Engineer: A lone phenylalanine stands out in this mostly beta-strand site on sporulation protein YabP from Polycladospora coralii.

The target sequence is: MIEEEMKTTTHEIVMTNRNVMEVSGVISVESFDSEEFLLQTDYGYLGIRGQDLHIQNLDLEEGRVSIEGHILDISYLDIQTPRAEKAKGLLGRLFK

The starting antibody Fv is: VH: EVQLQESGPSLVKPSQTLSLTCSVTGVSLRTYIWNWIRKFPGNKFEYMGYIIHNDNAEYNPSLKSRISFTRDTSKNQFYLKLNSVTTEDTATYYCAIIQKGIWGAGTTVTVSS VL: DVVMTQSPVSLPVSLGDQASISCRSSQSLLSGSGYNDLHWFLQKPGQSPKLLIYKASNRASGVPDRFSGSGSGTDFTFKISRVEAEDLGVYFCFQGLKMPYTFGGGTKLEIK

This is the structural model for those sequences.
């Protein structure tokens, strides 16, 4: 199977060699480009910055995303702003 | 059960824009990356790119100047637009969740005068 | 682009024979997570592709155990231990590691 069972509520980040990042507990991919991802997770918004980033796999029934590229920075964003999806300037908002 | 179904014209004239629809049932568009793939005569597949629910997309660089994907979450559909077609765009077009092995039945598009 | 080379192009068999198909990639398909992002599909005439093997060696749900895959890096093999009539069609390897994702040229499994 490409995927094995399971419903999980666990939020984990597994990064391998700074070139693959697997995240569980993902509610949505809010935005991405080759340099930046913004994920909504069960434990807050997660910003990921890097080079040549892309989605390797996405399954939001299981709450999982895999990102490949060169990872530079990973930050949780506890910002009380009017909805991240309304803000402009993904790069300018996540890592100003 | 998740099902995908392609729809659109079977014949398009050169220089026109090809527009295709993938209708999704059994799962929300927010769940996966949504792929377009085409198969040319002679059994050659070409991956065209993907879109996710918020309109972010990534395209095959060979098509990037001519292709765009959009979606309509209220209809649970996503779309392919390919501009300036030539006879070399004649193919069977598939929408798919490749990672799950789920493909639509395919729709054959012939580009001819 | 990662070039995927399949051999043979055509594989004539008798029912009950073992079949073996090779796929070679121009770049390593070993992901940073330690798995190979190489997959095998079967397309029968008039049908859409069907996933058989994912991540080089894992059978997809409902796929009989006579189908297997192996290999790592750039060299991969797909095998059918005893060919049945329902196995006839065109087999494709596919890499999902580097955009644009690419398919092999296909191997037609047909009766001698």
């Amino acid at each position: 199977m490409i995927e094995e069972e399971m419903k999980t509520t666990t939020h984990e980040i597994v990064m391998t060699n700074r070139n693959v990042m697997e995240v569980s507990g993902v509610i949505s991919v809010e935005s991405f480009d080759s340099e930046e991802f913004l994920l909504q997770t069960d434990y807050g918004y997660l910003g990921i910055r890097g080079q040549d980033l892309h989605i390797q796999n996405l399954d939001l029934e299981e709450g999982r995303v895999s990102i490949e590229g060169h990872i530079l920075d990973i930050s949780y964003l506890d910002i009380q702003t009017p909805r991240a999806e309304k803000a402009k300037g993904l790069l300018g908002r996540l890592f100003k | 059960e998740v099902q995908l179904q392609e729809s659109g014209p079977s014949l398009v004239k050169p220089s026109q824009t090809l527009s295709l629809t993938c209708s999704v049932t059994g799962v929300s568009l927010r769940t996966y990356i949504w792929n377009w793939i085409r198969k040319f005569p002679g059994n050659k597949f070409e991956y065209m790119g993907y879109i996710i629910h918020n309109d972010n997309a990534e395209y095959n660089p060979s098509l990037k100047s001519r292709i765009s994907f959009t979606r309509d979450t209220s209809k649970n559909q996503f779309y392919l637009k390919l501009n300036s077609v030539t006879t070399e765009d004649t193919a069977t077009y598939y929408c798919a969740i490749i990672q799950k092995g789920i493909w639509g039945a395919g729709t054959t598009v012939t580009v001819s005068s | 682009d990662v070039v995927m080379t399949q051999s043979p192009v055509s594989l004539p068999v008798s029912l009950g024979d073992q079949a073996s198909i090779s796929c070679r990639s121009s770049q390593s398909l070993l992901s940073g997570s330690g798995y190979n992002d190489l997959h095998w599909f079967l397309q029968k005439p008039g049908q859409s592709p069907k996933l058989l093997i994912y991540k080089a060696s894992n059978r997809a749900s409902g796929v009989p155990d006579r189908f297997s895959g192996s290999g790592s890096g750039t060299d991969f093999t797909f095998k059918i231990s005893r060919v049945e009539a329902e196995d006839l069609g065109v087999y494709f390897c596919f890499q999902g590691l580097k955009m644009p994702y690419t398919f092999g040229g296909g191997t037609k499994l047909e009766i001698k």

How do they meet?

Analyst: Numbering each chain sequentially, heavy Y50, I52 and N56 gather around that phenylalanine, target F32. Heavy I33 rests on target I55 and L58, and the light chain adds mostly polar contacts. The structures are computed, not measured, as is every verdict on whether a substitution strengthens, weakens or preserves binding.

Engineer: Each mutant builds on the incumbent, the best design so far. What does light S to T at position 61 do?

Analyst: It is predicted to be neutral, so the starting design stays. Neither side chain holds a steady target contact from this CDR-L2 position. A hydrogen bond from heavy R30 to the target I27 backbone disappears, at no evident cost.

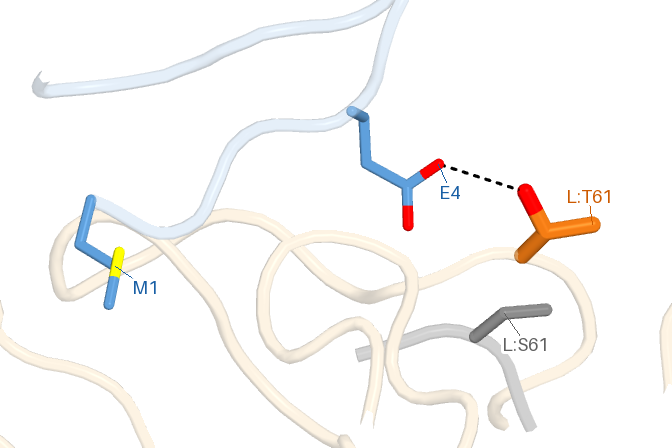
Light S to T at position 61 with target M1 and E4, showing the old side chain in gray, the new in orange and the target in blue. In every panel, a dashed line is a polar contact in that particular model; only those that persist from model to model count as bonds in the text.

Engineer: And heavy I to M at position 33?

Analyst: Predicted affinity is higher, making this mutant the incumbent. In CDR-H1, methionine keeps isoleucine's contacts with target I55 and L58 and also reaches N57. Its longer, flexible chain probably fits this strand better. Heavy I52 and H53 gain contacts too.

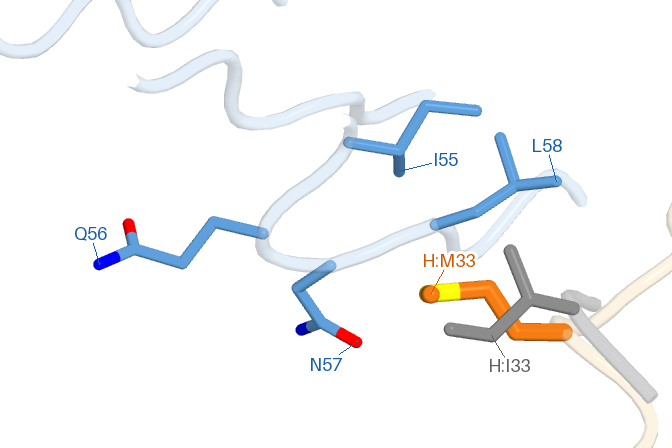
Heavy I to M at position 33, with target I55, N57 and L58.

Engineer: What about heavy R to I at position 30?

Analyst: That is predicted to be deleterious and is dropped. The CDR-H1 arginine hydrogen bonds to the target I27 backbone, which an isoleucine side chain cannot do. The mutant has no reliable modelled placement, so that explanation is tentative.

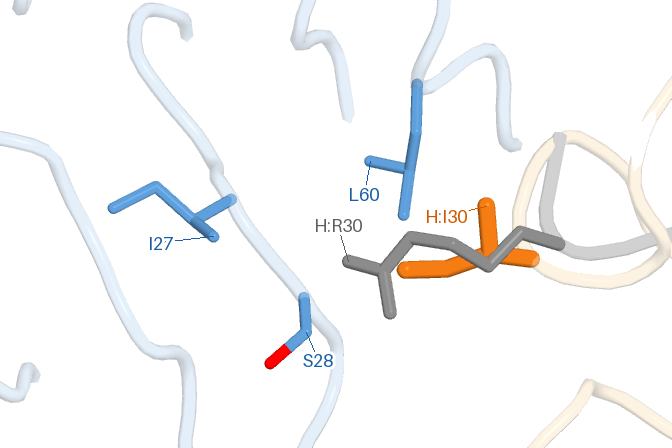
Heavy R to I at position 30, with target I27, S28 and L60.

Engineer: How does heavy Y to W at position 50 fare?

Analyst: Predicted affinity is lower, so tyrosine stays in CDR-H2. Tyrosine lies against target F32, while tryptophan touches both F32 and I55. However, heavy I52 loses target I55, and heavy H53 loses target L60. The larger ring may unsettle its neighbours.

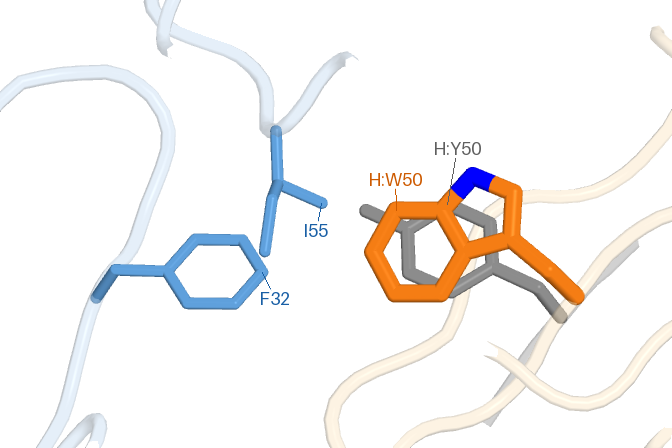
Heavy Y to W at position 50, with target F32 and I55.

Engineer: What comes of heavy N to L at position 56?

Analyst: It is predicted to be beneficial and is carried forward. This CDR-H2 asparagine touches target F32 and hydrogen bonds to its backbone. Leucine gives up the bond but packs against both S31 and F32, suggesting that nonpolar coverage is worth more beside this ring.

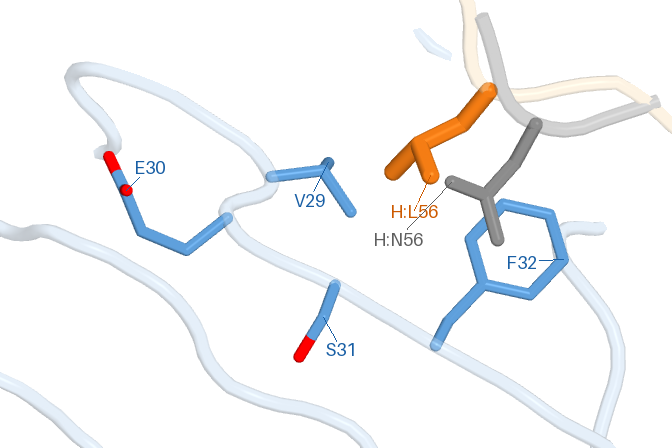
Heavy N to L at position 56, with target S31 and F32.

Engineer: And heavy I to T at position 52?

Analyst: Predicted affinity is far lower, and the incumbent stands. Isoleucine extends from CDR-H2 to target V29, F32 and L58, all hydrophobic. Smaller, more polar threonine would plausibly leave that patch poorly filled, though its own contacts are too uncertain to describe.

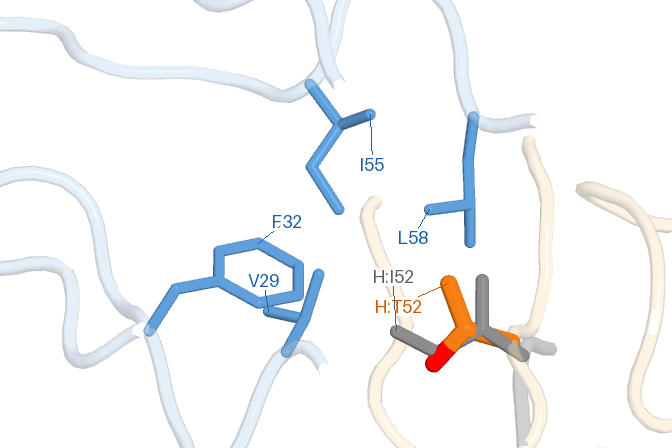
Heavy I to T at position 52, with target V29, F32, I55 and L58.

Engineer: What does heavy R to Q at position 30 give?

Analyst: Lower predicted affinity, so arginine remains. Glutamine loses the bond to the target I27 backbone and only grazes L60, while the light chain gains some polar contacts and loses another. Both replacements suggest that arginine's reach or charge matters. The bond alone may not explain it, since it also vanishes in the neutral light position 61 mutant.

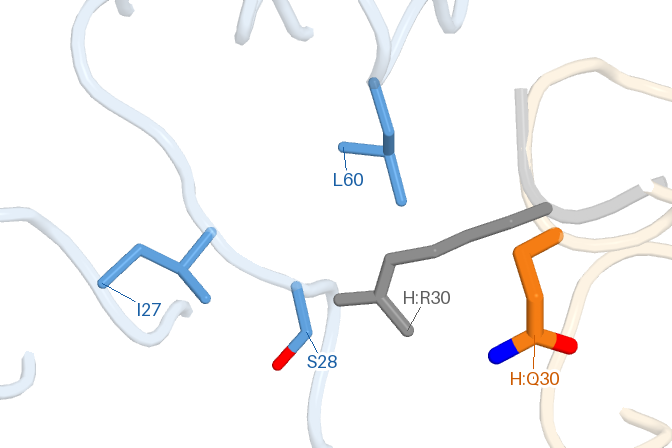
Heavy R to Q at position 30, with target I27, S28 and L60.

Engineer: How about heavy H to V at position 53?

Analyst: This substitution is predicted to be beneficial and joins the incumbent. Valine keeps histidine's packing against target V29 and L60, but gives up S28 and a hydrogen bond to the V29 backbone. Its CDR-H2 neighbour, heavy N54, gains hydrogen bonds to target S28 and R83, and light chain bonds shift. A compact nonpolar residue may let the loop settle better.

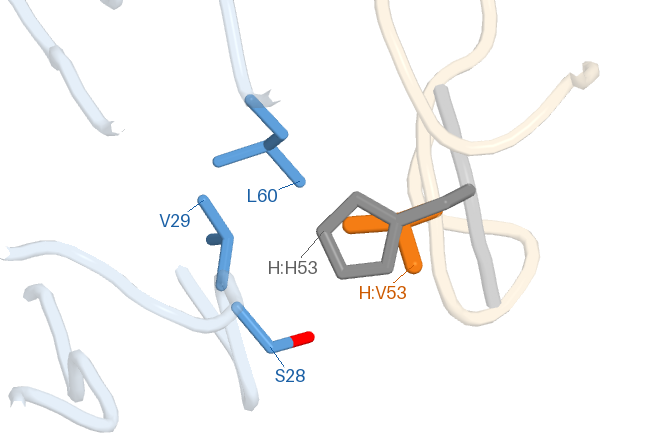
Heavy H to V at position 53, with target S28, V29 and L60.

Engineer: What happens with light G to A at position 32?

Analyst: Predicted affinity is about the same, so glycine stays. In CDR-L1 it skims target T16, N17, N19 and V20, whereas alanine's methyl settles against N19 and V20. Light K98 gains a salt bridge to target E68 and heavy N54 loses its bond to target R83, so the changes may cancel.

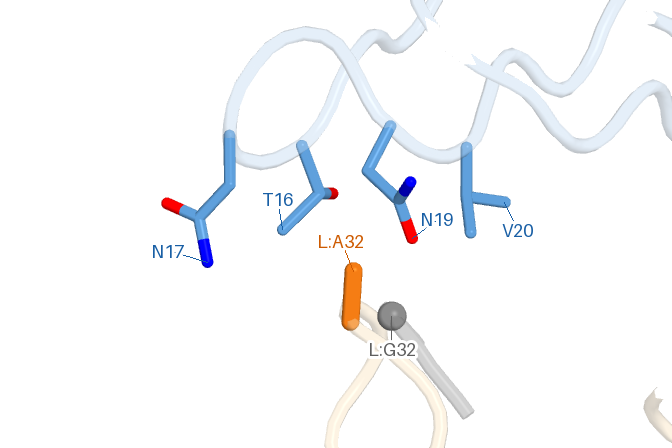
Light G to A at position 32, with target T16, N17, N19 and V20.

Engineer: And heavy Y to V at position 32?

Analyst: The prediction is deleterious, and tyrosine is retained. This CDR-H1 ring rests on target D59, while valine only brushes L58 and is probably too short to replace it. A new salt bridge from heavy K100 to target D59 apparently fails to compensate.

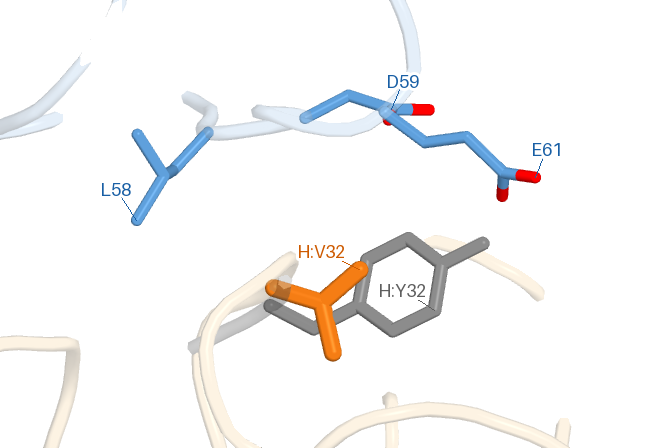
Heavy Y to V at position 32, with target L58, D59 and E61.

Engineer: What of light L to N at position 97?

Analyst: It is predicted to be neutral and is not adopted. The CDR-L3 leucine leans on target E68, whereas asparagine hardly reaches E68 or H54. Several polar contacts rearrange elsewhere. Leucine's packing here seems to contribute little.

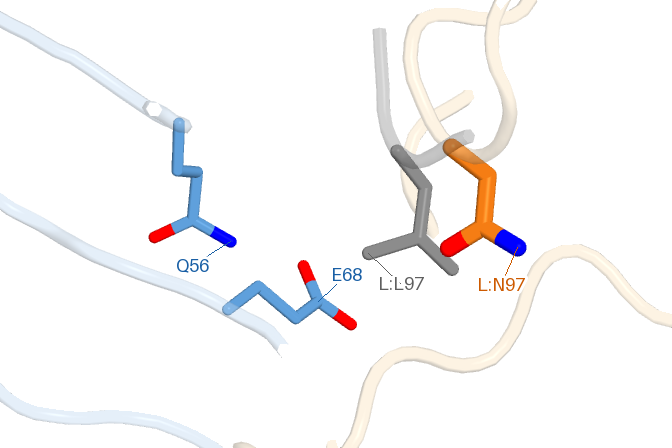
Light L to N at position 97, with target Q56 and E68.

Engineer: How does heavy Y to E at position 50 compare?

Analyst: It is predicted to be strongly deleterious and is discarded. In the incumbent, tyrosine covers target F32 and I55. The mutant cannot be placed with confidence, but a charge against those nonpolar residues is likely costly. Together with tryptophan, this suggests that both size and chemistry matter.

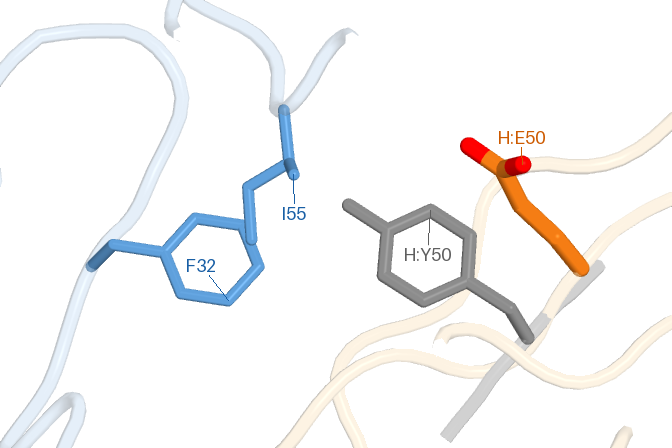
Heavy Y to E at position 50, with target F32 and I55.

Engineer: And light G to L at position 96?

Analyst: Predicted affinity is higher, and this becomes the incumbent. Neither residue makes a lasting target contact from this CDR-L3 position, so the contacts do not explain the gain.

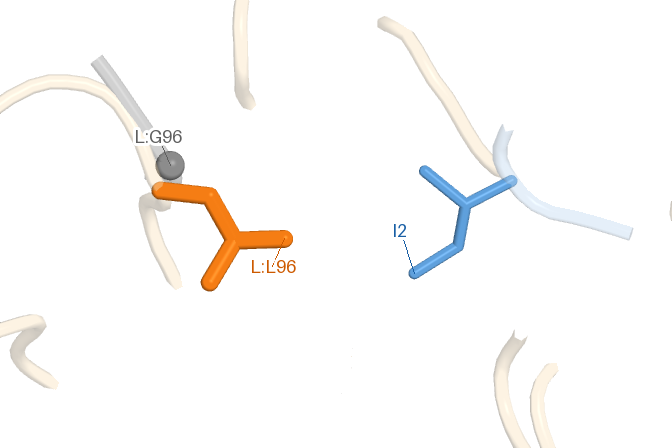
Light G to L at position 96, with target I2.

Engineer: What does heavy A to T at position 57 do?

Analyst: Predicted affinity hardly moves, so alanine stays. Both residues only graze target F32 from CDR-H2, probably leaving threonine's extra atoms little to do.

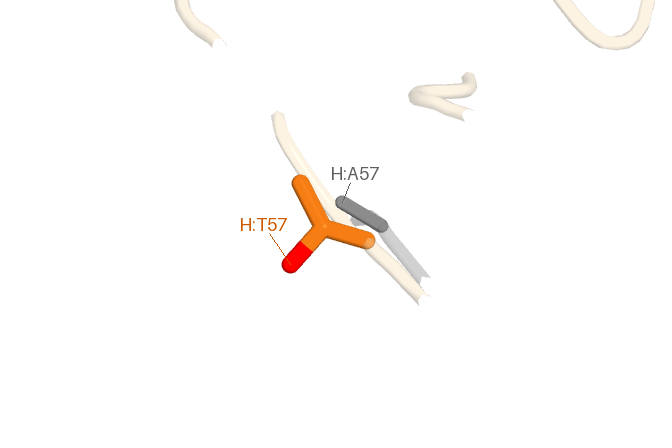
Heavy A to T at position 57, with no target residue close enough to draw.

Engineer: And heavy I to L at position 98?

Analyst: The substitution is predicted to be neutral, leaving the incumbent in place. These similar side chains both lack steady target contact in CDR-H3.

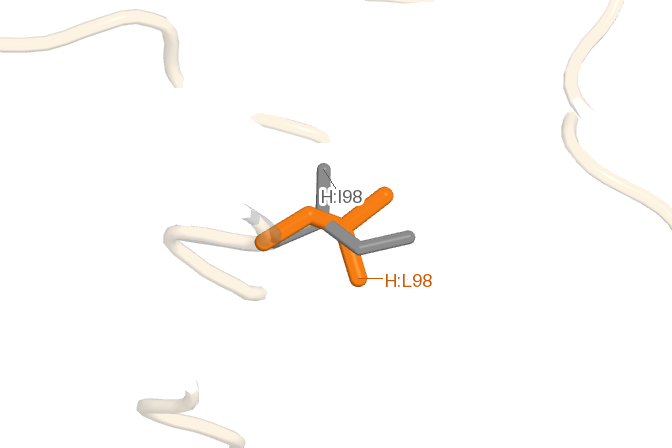
Heavy I to L at position 98, with no target residue near enough to show.

Engineer: Which design is best overall?

Analyst: The one carrying heavy M33, V53 and L56 with light L96. Its predicted affinity is far higher than the starting design's, and its interface is modelled with confidence.

Its sequence is: VH: EVQLQESGPSLVKPSQTLSLTCSVTGVSLRTYMWNWIRKFPGNKFEYMGYIIVNDLAEYNPSLKSRISFTRDTSKNQFYLKLNSVTTEDTATYYCAIIQKGIWGAGTTVTVSS VL: DVVMTQSPVSLPVSLGDQASISCRSSQSLLSGSGYNDLHWFLQKPGQSPKLLIYKASNRASGVPDRFSGSGSGTDFTFKISRVEAEDLGVYFCFQLLKMPYTFGGGTKLEIK

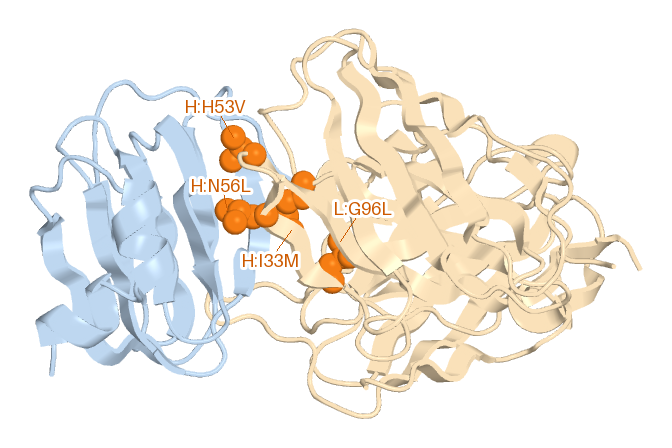
The final complex, with the target pale blue, the binder pale orange and the substituted side chains as orange spheres.

Engineer: What does this target want from a binder?

Analyst: The predictions favor a largely nonpolar heavy chain surface over target V29, F32, I55, L58 and L60. On the heavy chain, that means tyrosine at 50, isoleucine at 52, compact valine at 53, leucine at 56 and flexible methionine at 33. Around them, they favor long, charged heavy R30 and aromatic heavy Y32, with heavy T31 and N54 hydrogen bonding to the target backbone. Leucine is preferred over glycine at light 96 for unexplained reasons.

Above all, the predictions argue against negative charge at heavy 50 and a small polar residue at heavy 52. They also disfavor enlarging the ring at heavy 50 or shortening the side chains at heavy 30 and 32.